# Reading a nanobody interface on YtxJ

The surface this nanobody covers is a patchwork of helices and loops, where acidic side chains lie beside hydrophobic ones. It belongs to the bacillithiol system redox-active protein YtxJ, from a Rhodothermaceae bacterium. Every complex here is modeled, and every binding outcome is a prediction, not a measurement.

Target sequence: MSYRSIDSTDGLQDALDQSQSEPIVLFKHSNTCDLSAMARQEMVTIDIPVFELVVQTARPLSNHIEAHFGIRHESPQVILLSEGKAIFNASHRGVTADNIHSAVSPLLAS

Starting nanobody: QVQLQESGGGLVQPGGSLRLSCSASGSISNFYIMGWYRQALGKQRELVANINIRGRIDYIDSVKGRFTISRDNAKNMVYLQMNSLKPEDTAVYFCNARRLRVRKSEPSGDYWGQGTQVTVSS

Predicted starting complex, target first:
């Protein structure tokens, strides 16, 4: 399990590479709002690897993620990656451990 | 309660082959990742090979082309076929299996075997 800050496309590539072996979460948040603080409290409780970025200090990376996956930027926002692909995303109050659990469940079926 | 048991280790000459097996006992059958790690005397434990439940395989460079990992999900088995063995492959080999655990409050899903010795010596 890991919880790691990223601020560059190199960090995103590490997340994409790790997603080939196991699901991972990209987590965008703002350090200036209560919704982001609540979302972060949810994210520290999960055991799936989390790659977080603070939008205020990693704006170019945030924009790149939006363009790369075709997922409109929101904050807070999670994007669940598996095999290099976004398989789930949620924003604002949807950033919860329960929603990530539900999104991961299909991957547990063999 | 999950227990991992390795077998198949031993003494072999350079160029020889060994096949390691690892069985998982217990009620849990859906390990997302299974794999092999090794620890040589005086070194840290290192990954050798992983295989996830969907068939994605990763090897360290030094064993590519010589080692083959496979798994039998129905039997909760993982195997490591080791060909063209070299003295630098000498180590204790550990089986590892991981459930995909979503919440930290859930029981641990990371399990290790006790290890099996592989010695490659002329």
């Amino acid at each position: 399990m890991s919880y790691r800050s990223i601020d560059s496309t190199d960090g995103l590539q590490d997340a994409l590479d790790q997603s080939q072996s196991e699901p991972i979460v990209l987590f965008k948040h703002s350090n200036t709002c209560d919704l982001s603080a609540m979302a972060r409290q949810e994210m520290v409780t999960i055991d799936i690897p989390v790659f977080e970025l603070v939008v205020q200090t990693a704006r170019p990376l945030s924009n790149h993620i939006e363009a790369h996956f075709g997922i409109r930027h929101e904050s807070p926002q999670v994007i669940l990656l598996s095999e290099g692909k976004a398989i789930f995303n949620a924003s604002h109050r949807g950033v919860t451990a329960d929603n990530i659990h539900s999104a991961v469940s299909p991957l547990l079926a063999s | 309660q999950v227990q991992l048991q390795e077998s198949g280790g031993g003494l072999v000459q350079p160029g020889g082959s060994l096949r390691l097996s690892c069985s998982a006992s217990g009620s849990i059958s859906n390990f997302y990742i299974m794999g092999w790690y090794r620890q040589a005397l005086g070194k840290q434990r290192e990954l050798v090979a992983n295989i996830n439940i969907r068939g994605r395989i990763d090897y360290i460079d030094s064993v590519k082309g010589r080692f083959t990992i496979s798994r039998d999900n129905a039997k909760n088995m993982v195997y490591l076929q080791m060909n063209s063995l070299k003295p630098e492959d000498t180590a204790v080999y550990f089986c590892n299996a991981r459930r995909l655990r979503v919440r930290k409050s859930e029981p641990s899903g990371d399990y290790w075997g006790q290890g099996t010795q592989v010695t490659v010596s002329s």

Numbering is sequential along each chain. Substitutions are always in the binder, and each round is compared with the current lead, initially the starting nanobody.

## Round 1: K104P

Binder K104, in CDR3, hydrogen-bonds to the backbones of target V44 and T45 and packs against T45, I46 and D47. Is the proline version a better predicted binder?

Prediction: No, a poorer one. It has no reliable pose. Proline lacks both lysine's reach and a backbone NH, which probably costs hydrogen bonds.

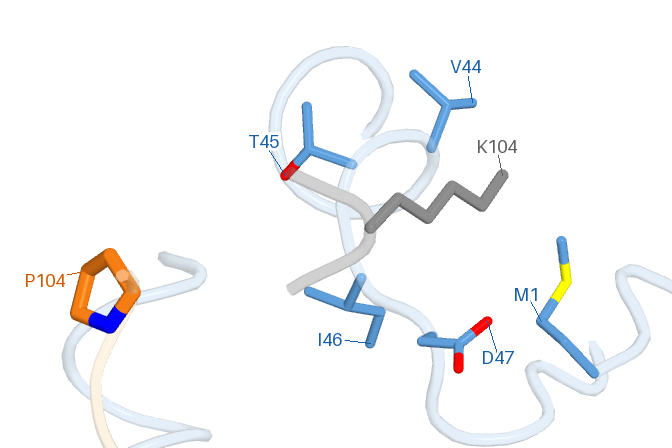
K104P laid onto the lead's pose near target V44 to D47, with the old side chain gray, the new one orange and target residues blue. In every panel, a dashed line is a polar contact in that particular model; the text follows the consensus of the predictions, so the two can differ.

## Round 2: K104G

Glycine replaces the same lysine, which lies along target V44 to D47. Does this reduce predicted affinity?

Prediction: Yes, affinity seems to decrease, and the pose is uncertain. Glycine keeps the backbone NH, so the side chain itself probably matters.

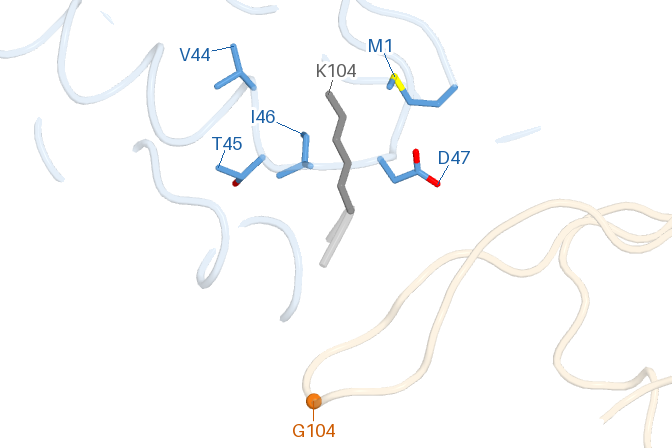
K104G laid onto the lead's pose beside target V44 to D47.

## Round 3: I33L

Binder I33, in CDR1, only grazes target S21 and E22. Is binding predicted to be better with leucine?

Prediction: No, much worse, with no dependable pose. Such light contacts do not explain so large a drop.

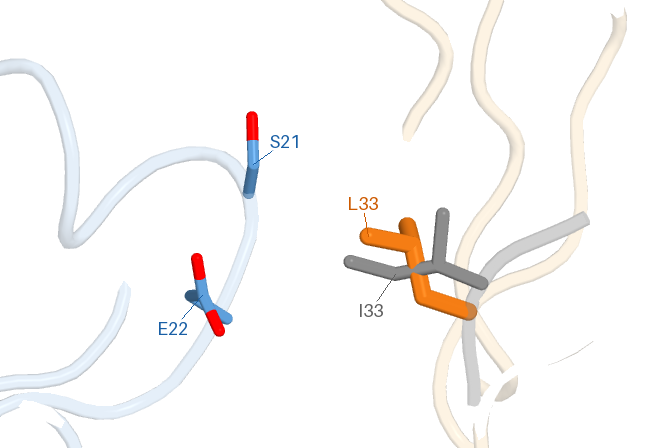
I33L beside target S21 and E22.

## Round 4: K104R

Arginine keeps the positive charge of the lysine that bonds to target V44 and T45. Does this variant retain less predicted affinity?

Prediction: Yes, it retains less, and its placement is doubtful. Charge alone seems insufficient; lysine's slimmer tip may suit this stretch of backbone.

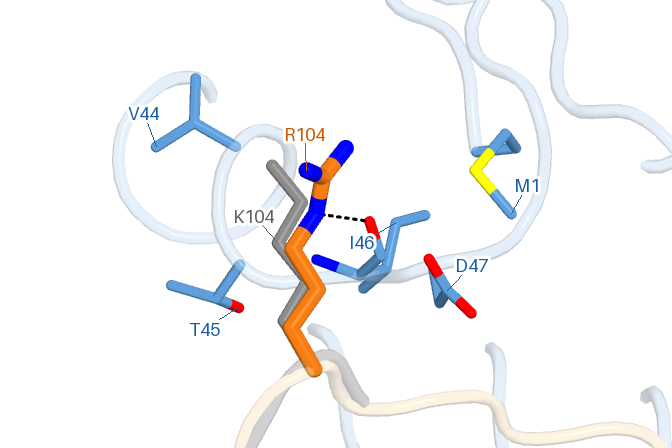
K104R near target V44 to D47.

## Round 5: L100F + R103K + K104I

In CDR3, L100 packs against target P23, V104 and L108, R103 touches A97 and forms a salt bridge with D98, and K104 holds V44 to D47. Does predicted binding go up, go down or stay flat?

Prediction: Down, sharply, with no convincing pose. Losing K104 may contribute, but the substitutions cannot be separated.

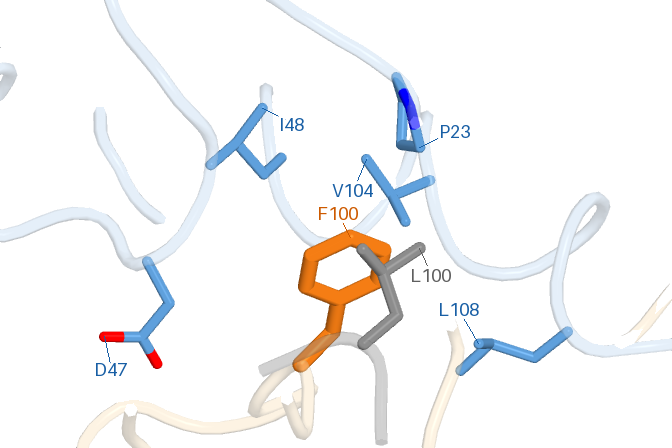
L100F among target P23, I48, V104 and L108.

## Round 6: L100W

Tryptophan replaces the leucine resting on target P23, V104 and L108. Is it tolerated without loss of predicted affinity?

Prediction: No, affinity is lost, and the pose is unresolved. This hydrophobic patch may be too cramped for a large ring.

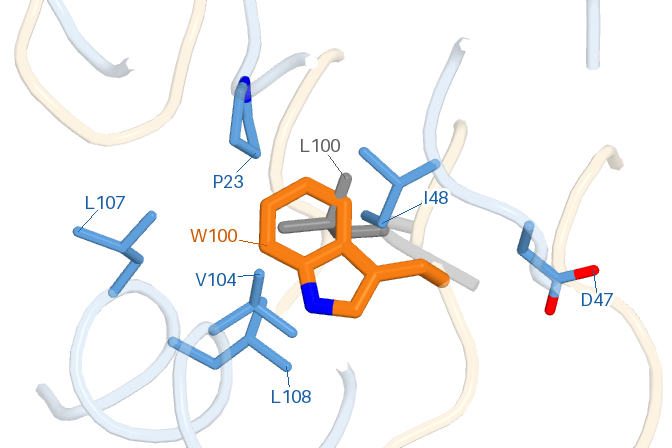
L100W near target P23, V104, L107 and L108.

## Round 7: R54E + R98L + E106L

Binder R54, in CDR2, forms a salt bridge with target E83. In CDR3, R98 forms one with E22, while E106 brushes H101. Is this version a better predicted binder?

Prediction: No, a far poorer one, without a trustworthy pose. Removing two positive charges and placing glutamate near target E83 plausibly hurts, though no substitution is isolated.

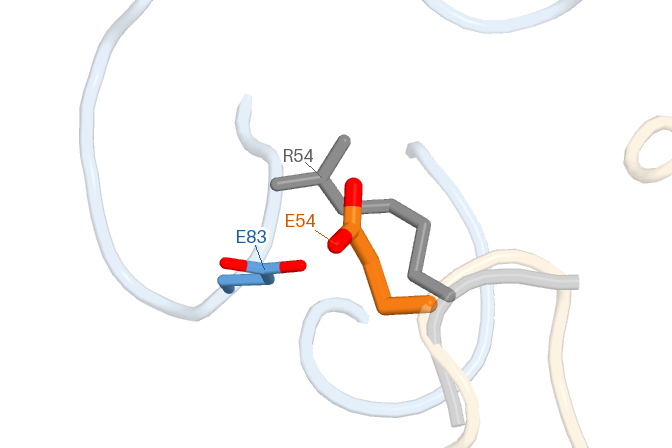
R54E laid onto the lead's pose beside target E83.

## Round 8: N52Q

Binder N52, in CDR2, hydrogen-bonds to the backbone of target S21. Does glutamine reduce predicted affinity?

Prediction: Yes, it seems to decrease, and the pose is unclear. An extra methylene may carry the amide past its partner.

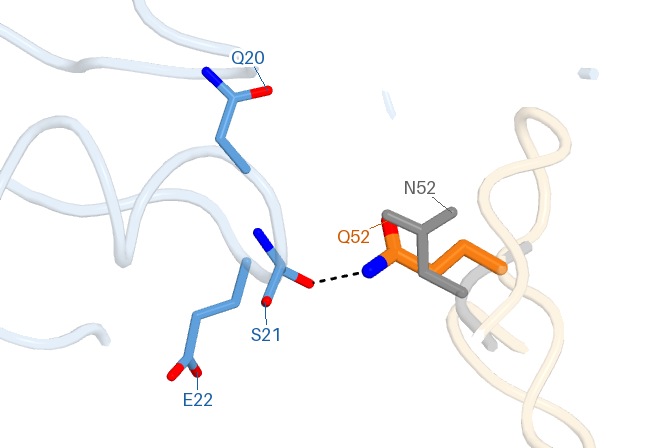
N52Q beside target Q20, S21 and E22.

## Round 9: I53G

Binder I53, in CDR2, rests against the target's terminal S110. Is binding predicted to be better with glycine?

Prediction: No, worse, with no settled pose. Glycine removes the packing side chain and may loosen the loop.

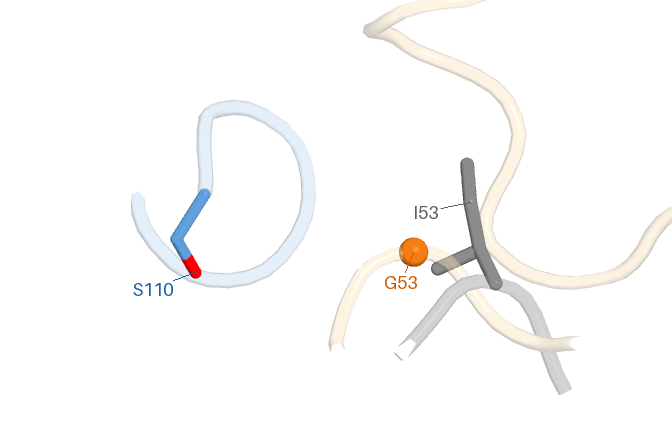
I53G next to target S110.

## Round 10: R103Y

Binder R103 touches target A97 and pairs with D98. Does the tyrosine variant retain less predicted affinity?

Prediction: No, it holds more and becomes the current lead. Y103 keeps the A97 contact, hydrogen-bonds to D98 and adds packing against target H101, while binder L100 gains target I48. The broader packing probably outweighs the lost salt bridge.

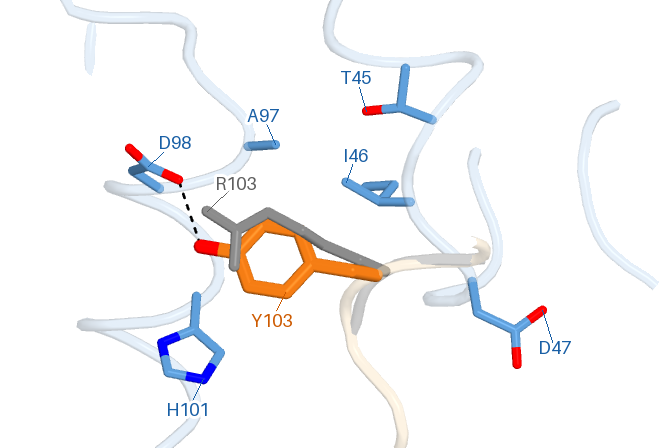
R103Y near target A97, D98 and H101.

## Round 11: Y32K + L100W + R101K

In the current lead, CDR1's Y32 lies against target E22, P23 and L107. L100 contacts P23, I48, V104 and L108, and binder R101 forms a salt bridge with D47. Is predicted binding up, down or flat?

Prediction: Far down, with no reliable pose, so the lead stays. L100W was unfavorable alone, and losing the Y32 ring may add to the cost.

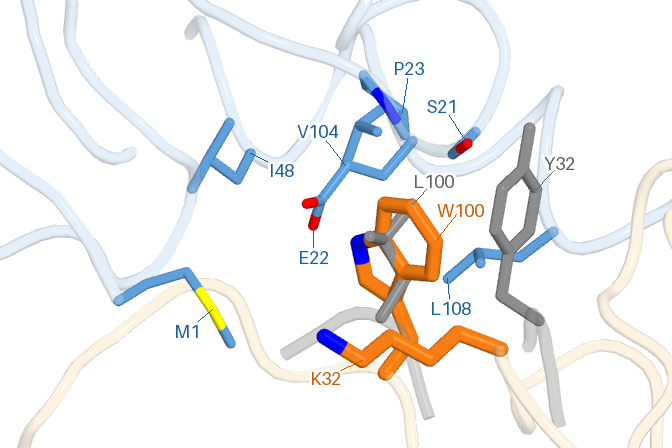
L100W and Y32K near target E22, P23, I48, V104 and L108.

## Round 12: S29V + Y32N + I33Y

Within CDR1, S29 has no lasting target contact, Y32 covers target E22, P23 and L107, and I33 skims S21 and E22. Are these substitutions tolerated without loss of predicted affinity?

Prediction: No, much is lost, and the pose is uncertain. Asparagine probably cannot match tyrosine's packing, but any of the substitutions could be responsible.

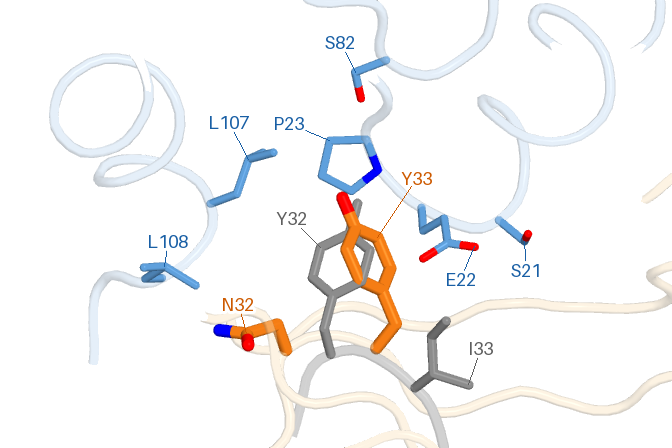
Y32N and I33Y near target S21, E22, P23 and L107.

## Round 13: V102I

Binder V102, in CDR3, makes a backbone-to-backbone hydrogen bond with target D47 and nestles against I48, H101 and V104. Is the isoleucine version a better predicted binder?

Prediction: No, a poorer one. I102 keeps those contacts, but binder R98 loses its bridge to target E22, and L100 loses target I48 and V104. The extra bulk may nudge the loop out of place.

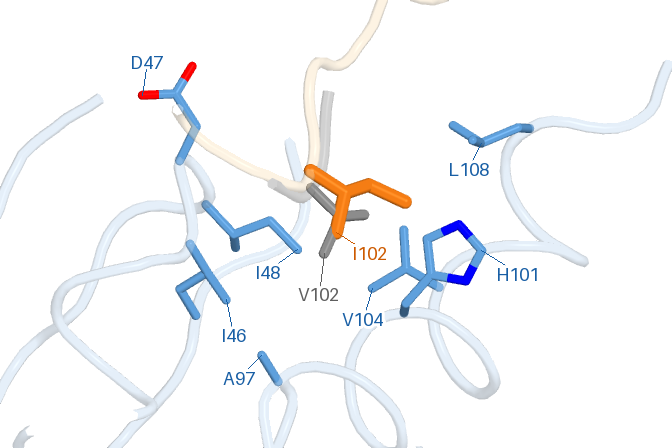
V102I among target D47, I48, H101 and V104.

## Round 14: R54Y

Tyrosine replaces the arginine paired with target E83. Does this reduce predicted affinity?

Prediction: Yes, it seems to fall steeply, leaving no dependable pose. A neutral ring probably cannot stand in for a flexible, charged hydrogen-bond donor here.

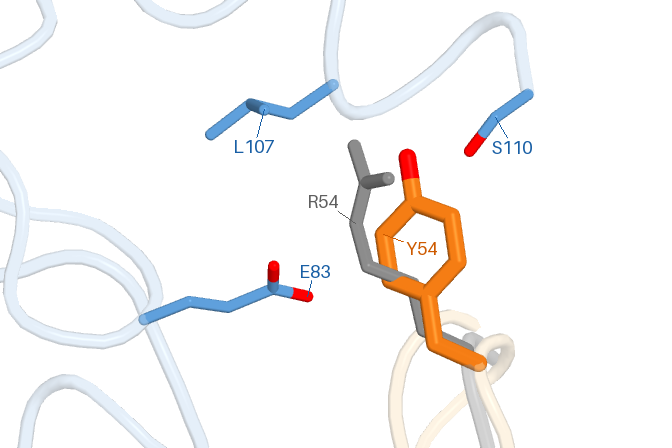
R54Y laid onto the lead's pose near target E83, L107 and S110.

## Round 15: R54I

Isoleucine replaces that same partner of target E83. Is binding predicted to be better?

Prediction: No, far worse, and the placement is doubtful. With glutamate, tyrosine and isoleucine all in weaker designs, the site seems to favor arginine's reach and charge.

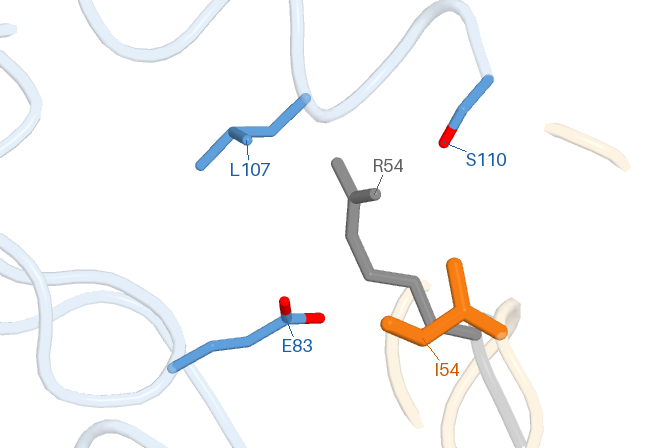
R54I laid onto the lead's pose near target E83, L107 and S110.

## Round 16: I53V + R98H + K104R

Binder I53 now only brushes target S110, R98 pairs with E22, and K104 grips V44 to D47. Does this variant retain less predicted affinity?

Prediction: Yes, much less, with no convincing pose. K104R was unfavorable alone; the share of the other substitutions is unknown.

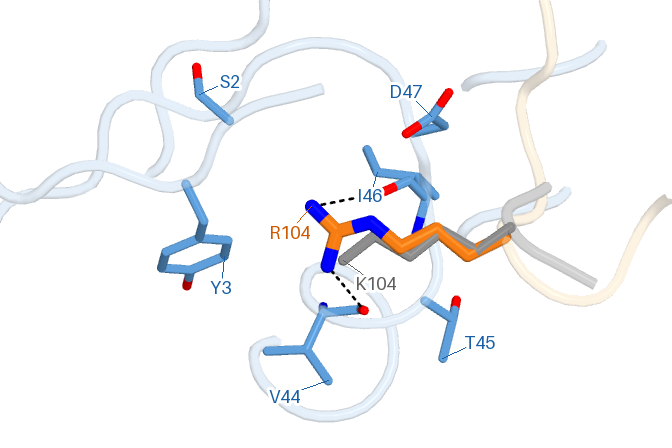
K104R beside target V44 to D47.

## Round 17: Y32R + D58N + R101G

Binder Y32 covers target E22, P23 and L107, CDR2's D58 hydrogen-bonds to S21, and R101 pairs with D47. Is predicted binding up, down or flat?

Prediction: Down by a wide margin, with the pose unresolved. Losing an aromatic ring and a salt bridge together is a plausible cause, though neither is isolated.

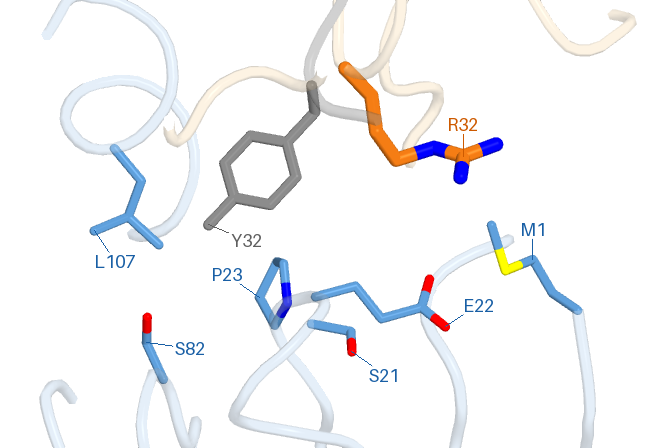
Y32R near target E22, P23 and L107.

## Round 18: I33F

Phenylalanine replaces the isoleucine that skims target S21 and E22. Is it tolerated without loss of predicted affinity?

Prediction: Yes, and affinity even improves greatly, making this the current lead. F33 packs firmly against both residues, although binder R98 loses its bridge to E22 and L100 loses target V104.

A flat ring probably fills space that isoleucine and leucine cannot. The similar tyrosine appeared in a much weaker design, but its hydroxyl or the accompanying substitutions could account for that.

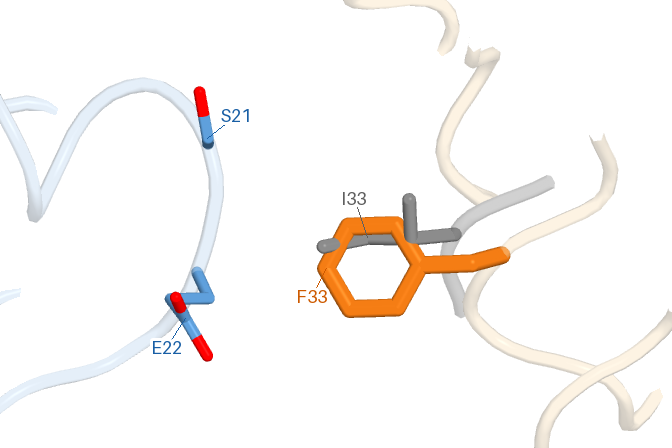
I33F beside target S21 and E22.

## Round 19: R56Y + I57A + Y103R

In CDR2, R56 packs against target Q20, and I57 has no lasting target contact. Binder Y103 touches target A97 and H101 and hydrogen-bonds to D98. Is this version a better predicted binder?

Prediction: Yes, it is better and becomes the current lead. Y56 spans target Q20 and S21, A57 still makes no steady contact, and R103 packs against A97 and D98, restoring the salt bridge. Binder N52 gains a hydrogen bond to the Q20 backbone, while D58 loses its bond to S21 and V102 loses target I48.

Since tyrosine previously beat arginine at 103, the gain may come from CDR2, but no substitution can be credited separately.

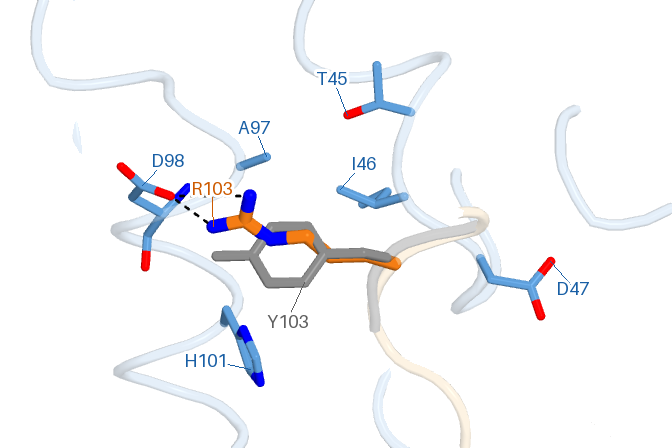
Y103R near target A97, D98 and H101.

## The design with I33F + R56Y + I57A

This lead is the best overall. It has a confidently modeled interface and is predicted to bind far better than the starting nanobody.

Final sequence: QVQLQESGGGLVQPGGSLRLSCSASGSISNFYFMGWYRQALGKQRELVANINIRGYADYIDSVKGRFTISRDNAKNMVYLQMNSLKPEDTAVYFCNARRLRVRKSEPSGDYWGQGTQVTVSS

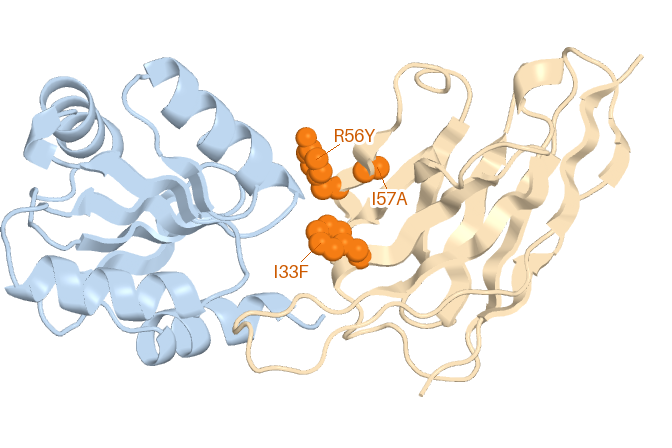
The whole final complex, with the target pale blue, the binder pale orange and side chains that differ from the start as orange spheres.

## What this target wants from a binder

Around target Q20 to P23, the predictions favor aromatic packing beside a short polar side chain. Binder F33 has the clearest support. It works alongside Y32 and Y56, while N52 hydrogen-bonds to the backbones of target Q20 and S21.

In CDR3, they favor modest hydrophobic side chains: L100 against target P23, I48 and L108, and V102 against target H101 and V104. Binder R101 pairs with target D47, and lysine specifically is favored at 104, along target V44 to D47. Position 103 accepts arginine or tyrosine, both able to bond with target D98.

Near the target's C-terminus, they favor keeping binder I53 against A109 and S110, and keeping R54, which in the final model bonds to the L107 backbone instead of E83. Binder S29 and framework N73 also hydrogen-bond to target S110.

The predictions discourage extra bulk at binder positions 100 and 102, a longer amide at 52, glycine at 53, leucine at 33, and replacing R54 or K104. Even conservative substitutions can lower predicted affinity, whereas the salt bridge from binder R98 to target E22 appears dispensable.